# Redesigning a minibinder against CGI121

The target was the EKC/KEOPS complex subunit CGI121 from Dothideomycetidae.

Target sequence: MEVITLPHLEQHPLSVCLFRNVQNAAFLRQQLLQANHDFEYAFLDASVLLSRTHVLAACFRAITDVLHARLKSHNVHSEIVFALSPNNNIADSFRRFGISDQSTNILAIKVGGDASQIEAHLMQHVQGTPVLFTDATLQTMRDPARIRKIYRVDVASKEAEAFILGTMALKGS

Starting minibinder: SLEEVRKEFEKSLSKIVARRSSSKGGKKSFKYRDSEDEEEDDGVVYVDKEEFEFYVELLAEERSQ

Folding the sequences together gives this model.
Amino acid sequence: MEVITLPHLEQHPLSVCLFRNVQNAAFLRQQLLQANHDFEYAFLDASVLLSRTHVLAACFRAITDVLHARLKSHNVHSEIVFALSPNNNIADSFRRFGISDQSTNILAIKVGGDASQIEAHLMQHVQGTPVLFTDATLQTMRDPARIRKIYRVDVASKEAEAFILGTMALKGS
Amino acid sequence: SLEEVRKEFEKSLSKIVARRSSSKGGKKSFKYRDSEDEEEDDGVVYVDKEEFEFYVELLAEERSQ
């Protein structure tokens, strides 16, 4: 697990853990659907994550949405999922970036809280292998065809990341 | 440099906006606004300035690696 502090948002640390070969995505998804307060995480399907920068951009927007009282969804964690989306449809955001019952590579994110307790809870409840949150690892997990369909960009292009971030900033434009 | 990354990111924003403008009978551009300001219905796409600057910083930091 990695603890990340974003520039200008040092009071809102991120706890981030990337999991490979997750066996219990259905259980994790059910906890979110039941609004279980013990599972206040963003669980992202890693197949649609381009890079570390892509994820951190969404986290920054979600935290600033909280700080400026402009949440479009229910909380900071659902707002991370929404922030990734190229459009303003909340249901599309969860369908595209959230986990399904069949998800196998999952990125777990929590804003704030106690990092030691978060790590212990994730290791207890996520049945998968924790791996480093790096671009090299994400590249082994992502599906370029899904990313292309979502953002209308060729993942192999050197401009893909800037285009995706721009699409997120312009949301639905 | 940071300025090169900013210019490249602005080009990406302009490309996205331009792809939509031809169907509406005129050019659209984007403007930056503060996070607290309301958007105007003036045919301009608004980009949150704080978000834009942070995305520039992220892109620039990645390249310095």

Nothing here was measured experimentally: the structures and the effects on binding are all computational predictions.

## Round 1: Ser35

The first swap put alanine in place of Ser35, a binder loop residue that lay against the target's His68 and hydrogen-bonded to its Arg70. Modeling suggested that the binder retained its affinity, and the parent sequence stood. Alanine kept the His68 contact without the hydrogen bond, which therefore seemed dispensable.

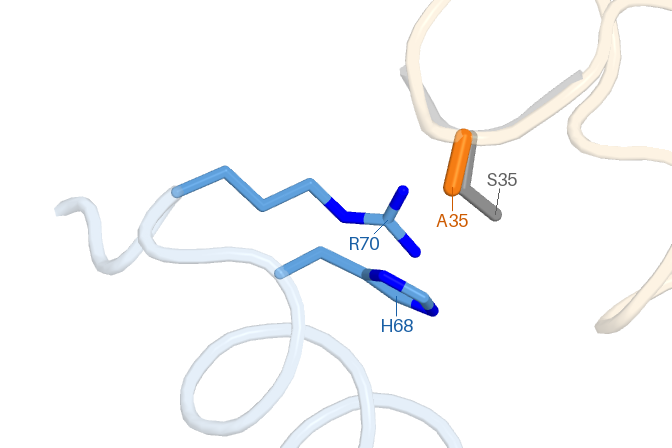
Alanine in place of Ser35 near target His68 and Arg70, with the old side chain gray, the new one orange and target residues blue. Dashes in these pictures mark polar contacts in a single prediction; the text goes by what most predictions agree on, which may be fewer bonds.

## Round 2: Arg20 and Val45

Lysine went in place of Arg20, which touched target Ser173 from the first helix, and leucine in place of Val45, a strand residue against target Leu170. The pair was predicted to benefit binding and became the parent sequence. Lys20 only grazed Leu170, but Leu45 kept that contact and binder Phe30 joined it, while Ser35 lost a hydrogen bond to target Arg70. Fuller hydrophobic cover of Leu170 may explain the gain, though neither swap was tested alone.

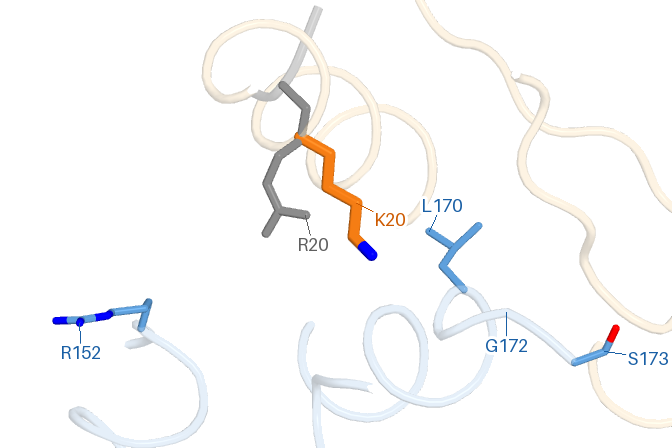
Lysine in place of Arg20, with target Arg152, Leu170, Gly172 and Ser173.

## Round 3: Lys15, Leu58 and Leu59

This round put arginine in place of Lys15, isoleucine in place of Leu58 and asparagine in place of Leu59. Lys15 had no lasting target contact. On the second helix, Leu58 met target Thr53, Leu56 and Ala57, and Leu59 met Glu161, Ala162 and Leu165.

The resulting binder was predicted to grip far less firmly than the parent sequence and was dropped. It could not be placed reliably on the target. I suspect the leucine swaps, since isoleucine branches close to the backbone and asparagine brings a polar amide to a largely nonpolar patch.

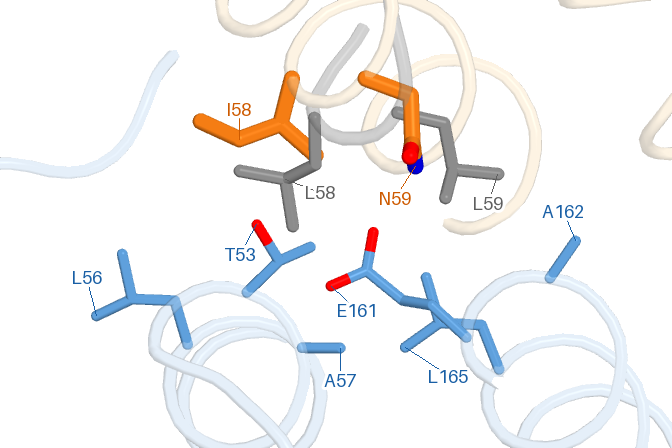
Isoleucine in place of Leu58 and asparagine in place of Leu59, with target Thr53, Leu56, Ala57, Glu161, Ala162 and Leu165.

## Round 4: Ser35 and Glu62

Alanine in place of Ser35, beside target His68 and Arg70, was combined with serine in place of Glu62, whose negative charge sat near target Asp135 and Glu161. With both introduced, predicted binding held steady, and neither was kept. Ala35 touched His68, and Ser62 hydrogen-bonded to Glu161. Relieving the repulsion looked favorable chemically but brought no evident gain here.

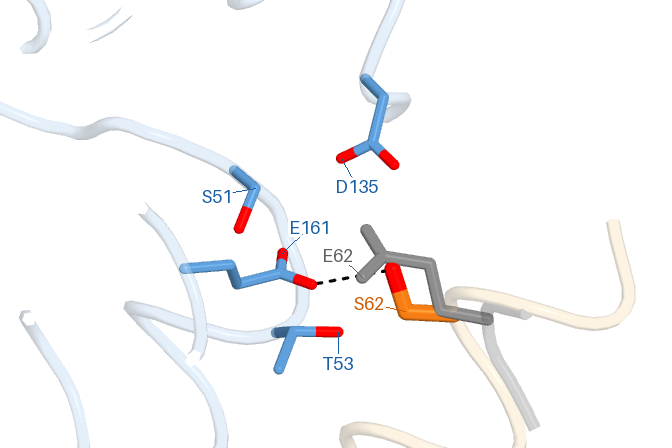
Serine in place of Glu62, with target Ser51, Thr53, Asp135 and Glu161.

## Round 5: Ser23, Glu38 and Glu62

Next came glutamate in place of Ser23, lysine in place of Glu38 and serine in place of Glu62. Of the old residues, only Glu62 stayed near the target, facing its acidic Asp135 and Glu161. The change helped predicted binding, and all three swaps entered the parent sequence.

Glu23 formed a salt bridge with target Arg152, which binder Arg19 now touched as well. Ser62 bonded to Glu161, and Lys38 found no steady partner. Better overall charge matching may have helped, but no single swap could be credited.

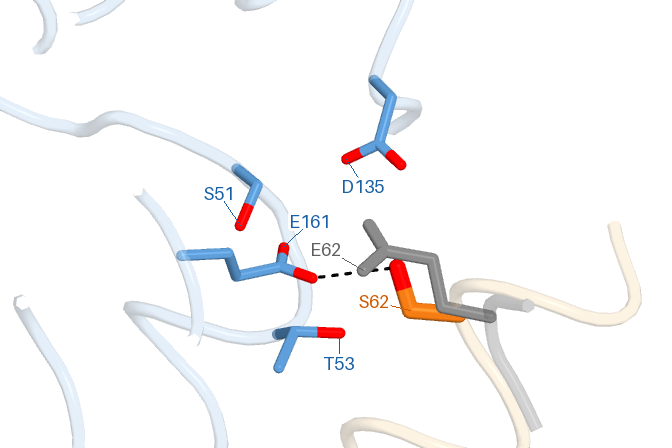
Serine in place of Glu62, beside target Ser51, Thr53, Asp135 and Glu161.

## Round 6: Leu13

Glycine went in place of Leu13, which rested on target Gly166 and Leu170 from the first helix. Modeling suggested that the binder lost a great deal of affinity, and the swap was rejected. No dependable bound arrangement emerged. Target Gly166 has no side chain, so removing the leucine over it probably left a cavity, and glycine may also have destabilized the binder's helix.

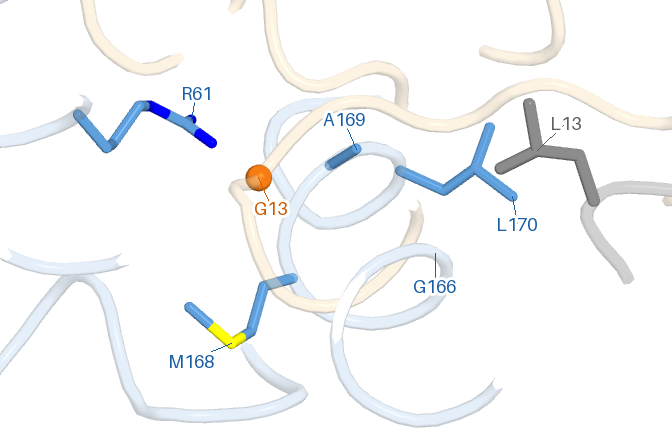
Glycine in place of Leu13, laid onto the parent sequence's pose, with target Arg61, Gly166, Met168, Ala169 and Leu170.

## Round 7: Ser62

Asparagine in place of Ser62, the hydrogen-bond partner of target Glu161, was predicted to be neutral for binding and was not adopted. Asn62 bonded to Glu161 too, suggesting that either small, uncharged donor could serve.

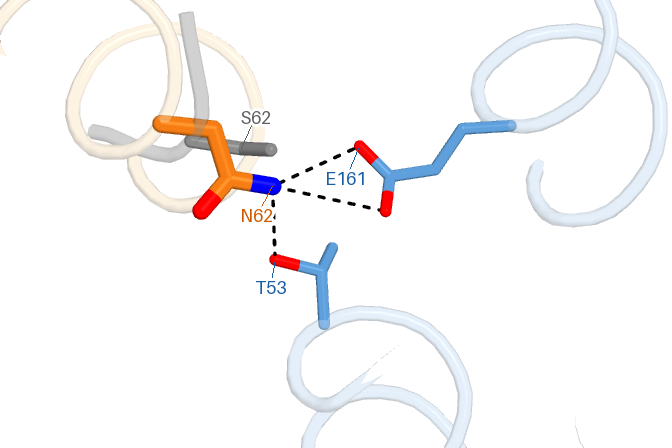
Asparagine in place of Ser62, with target Thr53 and Glu161.

## Round 8: Glu36

Glutamine went in place of Glu36, a loop residue that only brushed target His68. This binder gripped as firmly as the parent sequence in the model and did not replace it. Gln36 made no persistent contact, so the position probably contributed little.

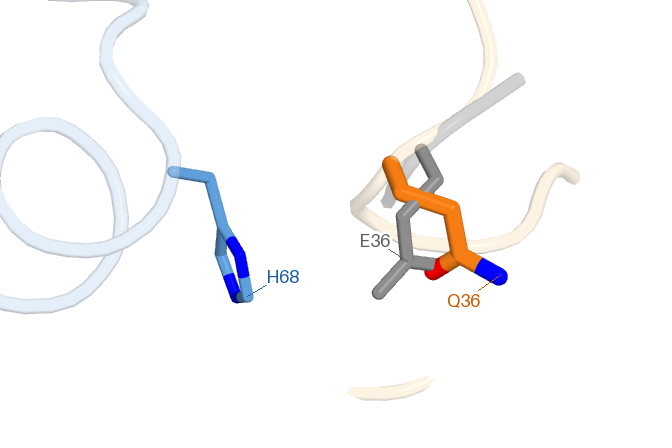
Glutamine in place of Glu36, near target His68.

## Round 9: Phe54 and Glu57

On the second helix, histidine went in place of Phe54, which lay against target Leu6, Pro7 and Phe60, and methionine in place of Glu57, which skimmed target Pro7 and His8. Computed binding stayed level, leaving the parent sequence unchanged.

His54 kept the same neighbors, plausibly because it too is a flat ring, and Met57 settled against Pro7. Binder Glu39 reached target Ser173, while binder Leu58 lost target Thr53.

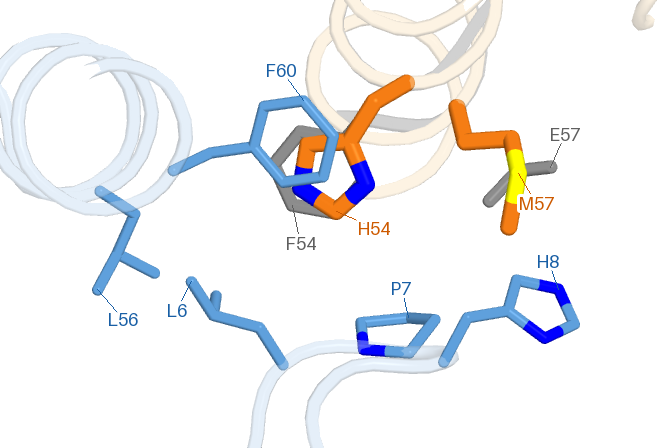
Histidine in place of Phe54 and methionine in place of Glu57, with target Leu6, Pro7, His8, Leu56 and Phe60.

## Round 10: Phe54

Leucine in place of Phe54 removed the ring beside target Leu6, Pro7 and Phe60. The change was neutral for predicted binding and was not kept. Leu54 held Pro7 and Phe60 but missed Leu6, and binder Leu58 again left target Thr53. Apparently the site did not require an aromatic residue.

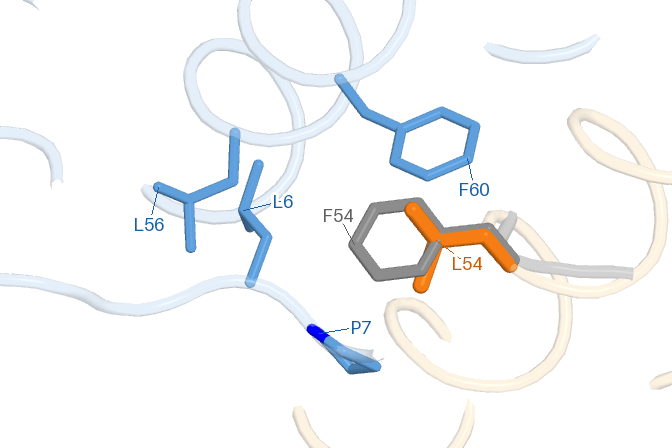
Leucine in place of Phe54, with target Leu6, Pro7, Leu56 and Phe60.

## Round 11: Ser12, Glu57 and Leu58

The swaps were phenylalanine in place of Ser12, glutamine in place of Glu57 and valine in place of Leu58. On the target, Ser12 touched Ala162, Glu57 grazed Pro7 and His8, and Leu58 covered Thr53, Leu56 and Ala57. Modeling suggested that the binder lost affinity, so the parent sequence stayed.

Phe12 added target Glu159 and Gln57 still grazed Pro7, but Val58 reached only Thr53, and binder Ile16 lost target Thr167. Valine may have been too short, or the bulky Phe12 may have shifted the first helix.

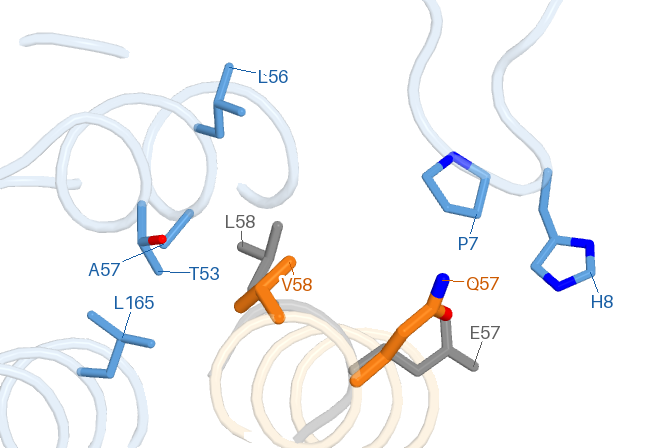
Valine in place of Leu58 and glutamine in place of Glu57, with target Pro7, His8, Thr53, Leu56, Ala57 and Leu165.

## Round 12: Tyr46

Glutamine went in place of Tyr46, a strand residue with a backbone hydrogen bond to target Ser173. The swap was predicted to leave binding much as it was and was set aside. Gln46 only brushed target Ala169 and Ser173, so neither the ring nor the bond seemed essential.

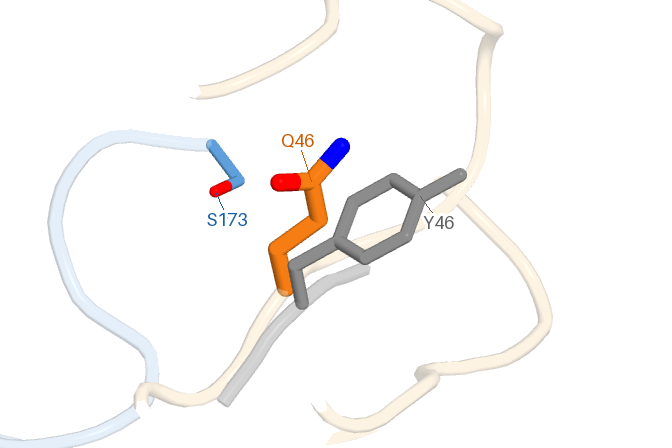
Glutamine in place of Tyr46, with target Ser173.

## Round 13: Val17, Arg19 and Phe54

This round put tryptophan in place of Val17, glutamate in place of Arg19 and valine in place of Phe54. Val17 touched target Leu170, and Phe54 met target Leu6, Pro7 and Phe60. Arg19 lay along target Phe163 and Arg152, bonding to the latter's backbone despite their like charges. The resulting binder was predicted to hold less firmly and was discarded.

Trp17 scarcely reached Leu170, Glu19 only grazed Phe163, and Val54 kept Pro7 and Phe60. Binder Glu51 and Tyr55 gained Phe60, but binder Glu23, Glu50 and Leu58 lost their links to target Arg152, His68 and Thr53, respectively. The cost may have come from this general loosening, with no one swap isolated.

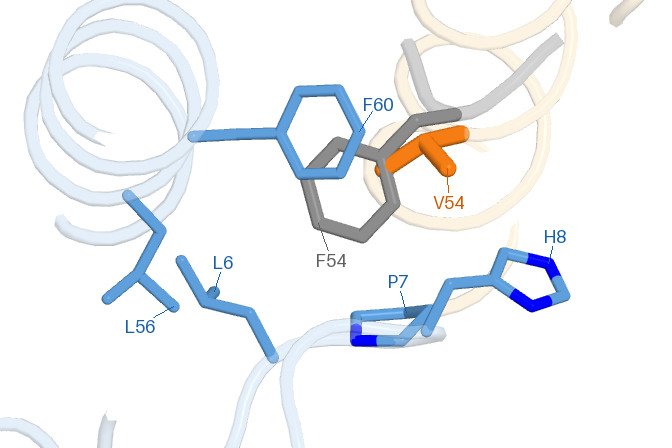
Valine in place of Phe54, with target Leu6, Pro7, His8, Leu56 and Phe60.

## Round 14: Ser35

Glutamate went in place of Ser35, which by then both touched and hydrogen-bonded to target His68. Predicted binding remained steady, and serine stayed. Glu35 kept the contact but traded the bond for a salt bridge with target Arg70. Such pairs on loops often gain little because water competes for them.

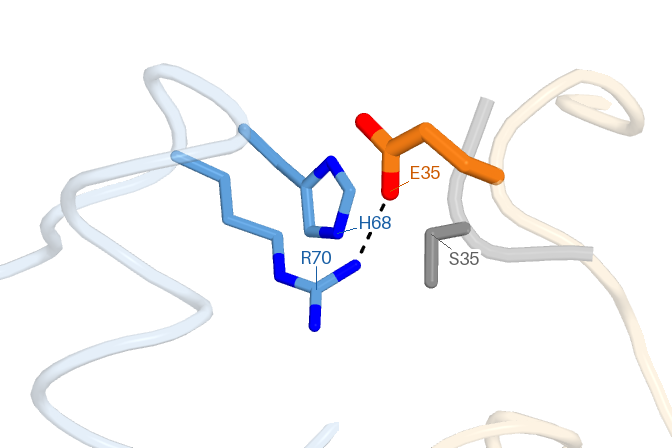
Glutamate in place of Ser35, with target His68 and Arg70.

## Round 15: Lys28

Leucine went in place of Lys28, a loop residue with no sustained target contact. The change helped binding in the prediction and joined the parent sequence. Leu28 made no steady contact either, so the interface did not explain the gain.

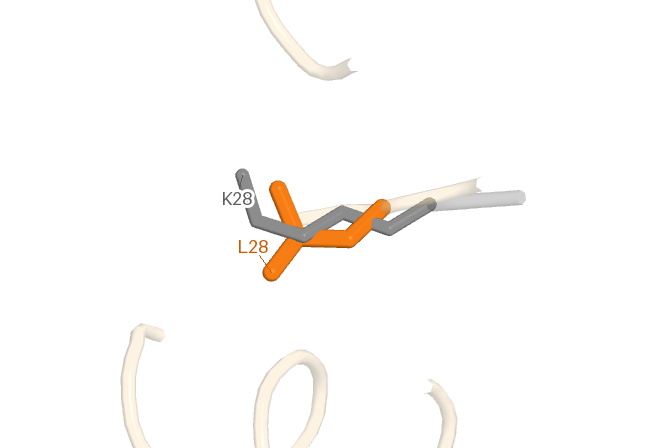
Leucine in place of Lys28, with no target residue close enough to draw.

## Round 16: Glu23 and Tyr46

Arginine went in place of Glu23, the salt-bridge partner of target Arg152, and phenylalanine in place of Tyr46, then just brushing target Ala169 and Gly172. Modeling suggested that affinity was retained, and the parent sequence stood. Arg23 put a like charge near Arg152, while Phe46 made a backbone hydrogen bond to target Ser173. Either the effects offset each other or the salt bridge mattered little.

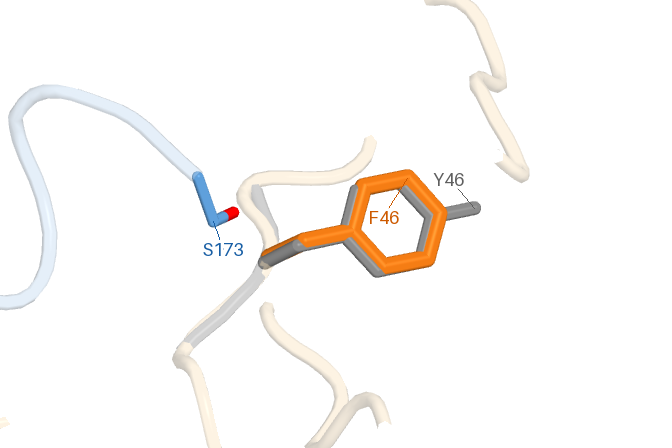
Phenylalanine in place of Tyr46, with target Ser173.

## What the predictions favor

The best design came from round 15 and carried Lys20, Glu23, Leu28, Lys38, Leu45 and Ser62. It had a confidently modeled interface and was predicted to bind far better than the starting binder.

Final sequence: SLEEVRKEFEKSLSKIVARKSSEKGGKLSFKYRDSEDKEEDDGVLYVDKEEFEFYVELLAESRSQ

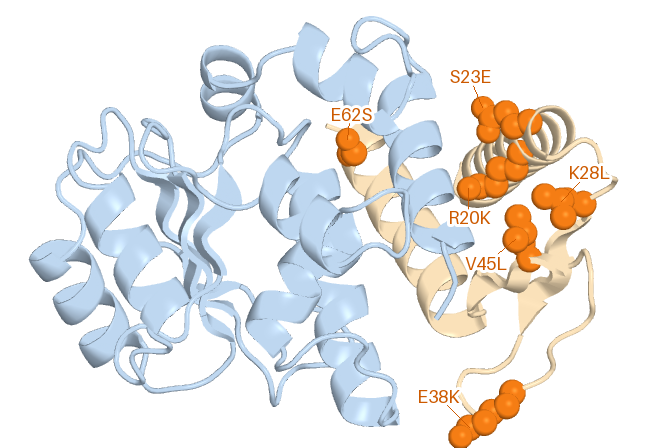
The final complex, with the target pale blue, the binder pale orange and side chains that differ from the start as orange spheres.

The predictions favored hydrophobic cover of the target helix running from Ala162 to Leu170. Binder Phe9, Leu13 and Ile16 lay over Gly166, and Leu13, Ile16, Val17, Phe30, Leu45 and Val47 surrounded Leu170. On the second helix, Tyr55, Leu58 and Leu59 spanned target Ala57 and Leu165. Binder position 54, against target Pro7 and Phe60, accepted phenylalanine, leucine or histidine.

Around this core, binder Asp48 and Glu51 paired with target Arg70 and Arg61, though neither was varied. Serine or asparagine suited binder position 62 beside target Glu161, and positions 23, 35, 36 and 46 were forgiving.

The clearest thing to avoid was glycine at binder position 13. With less certainty, since these swaps came in groups, the predictions also argued against isoleucine or valine at 58, asparagine at 59, and disturbing Val17 and Arg19.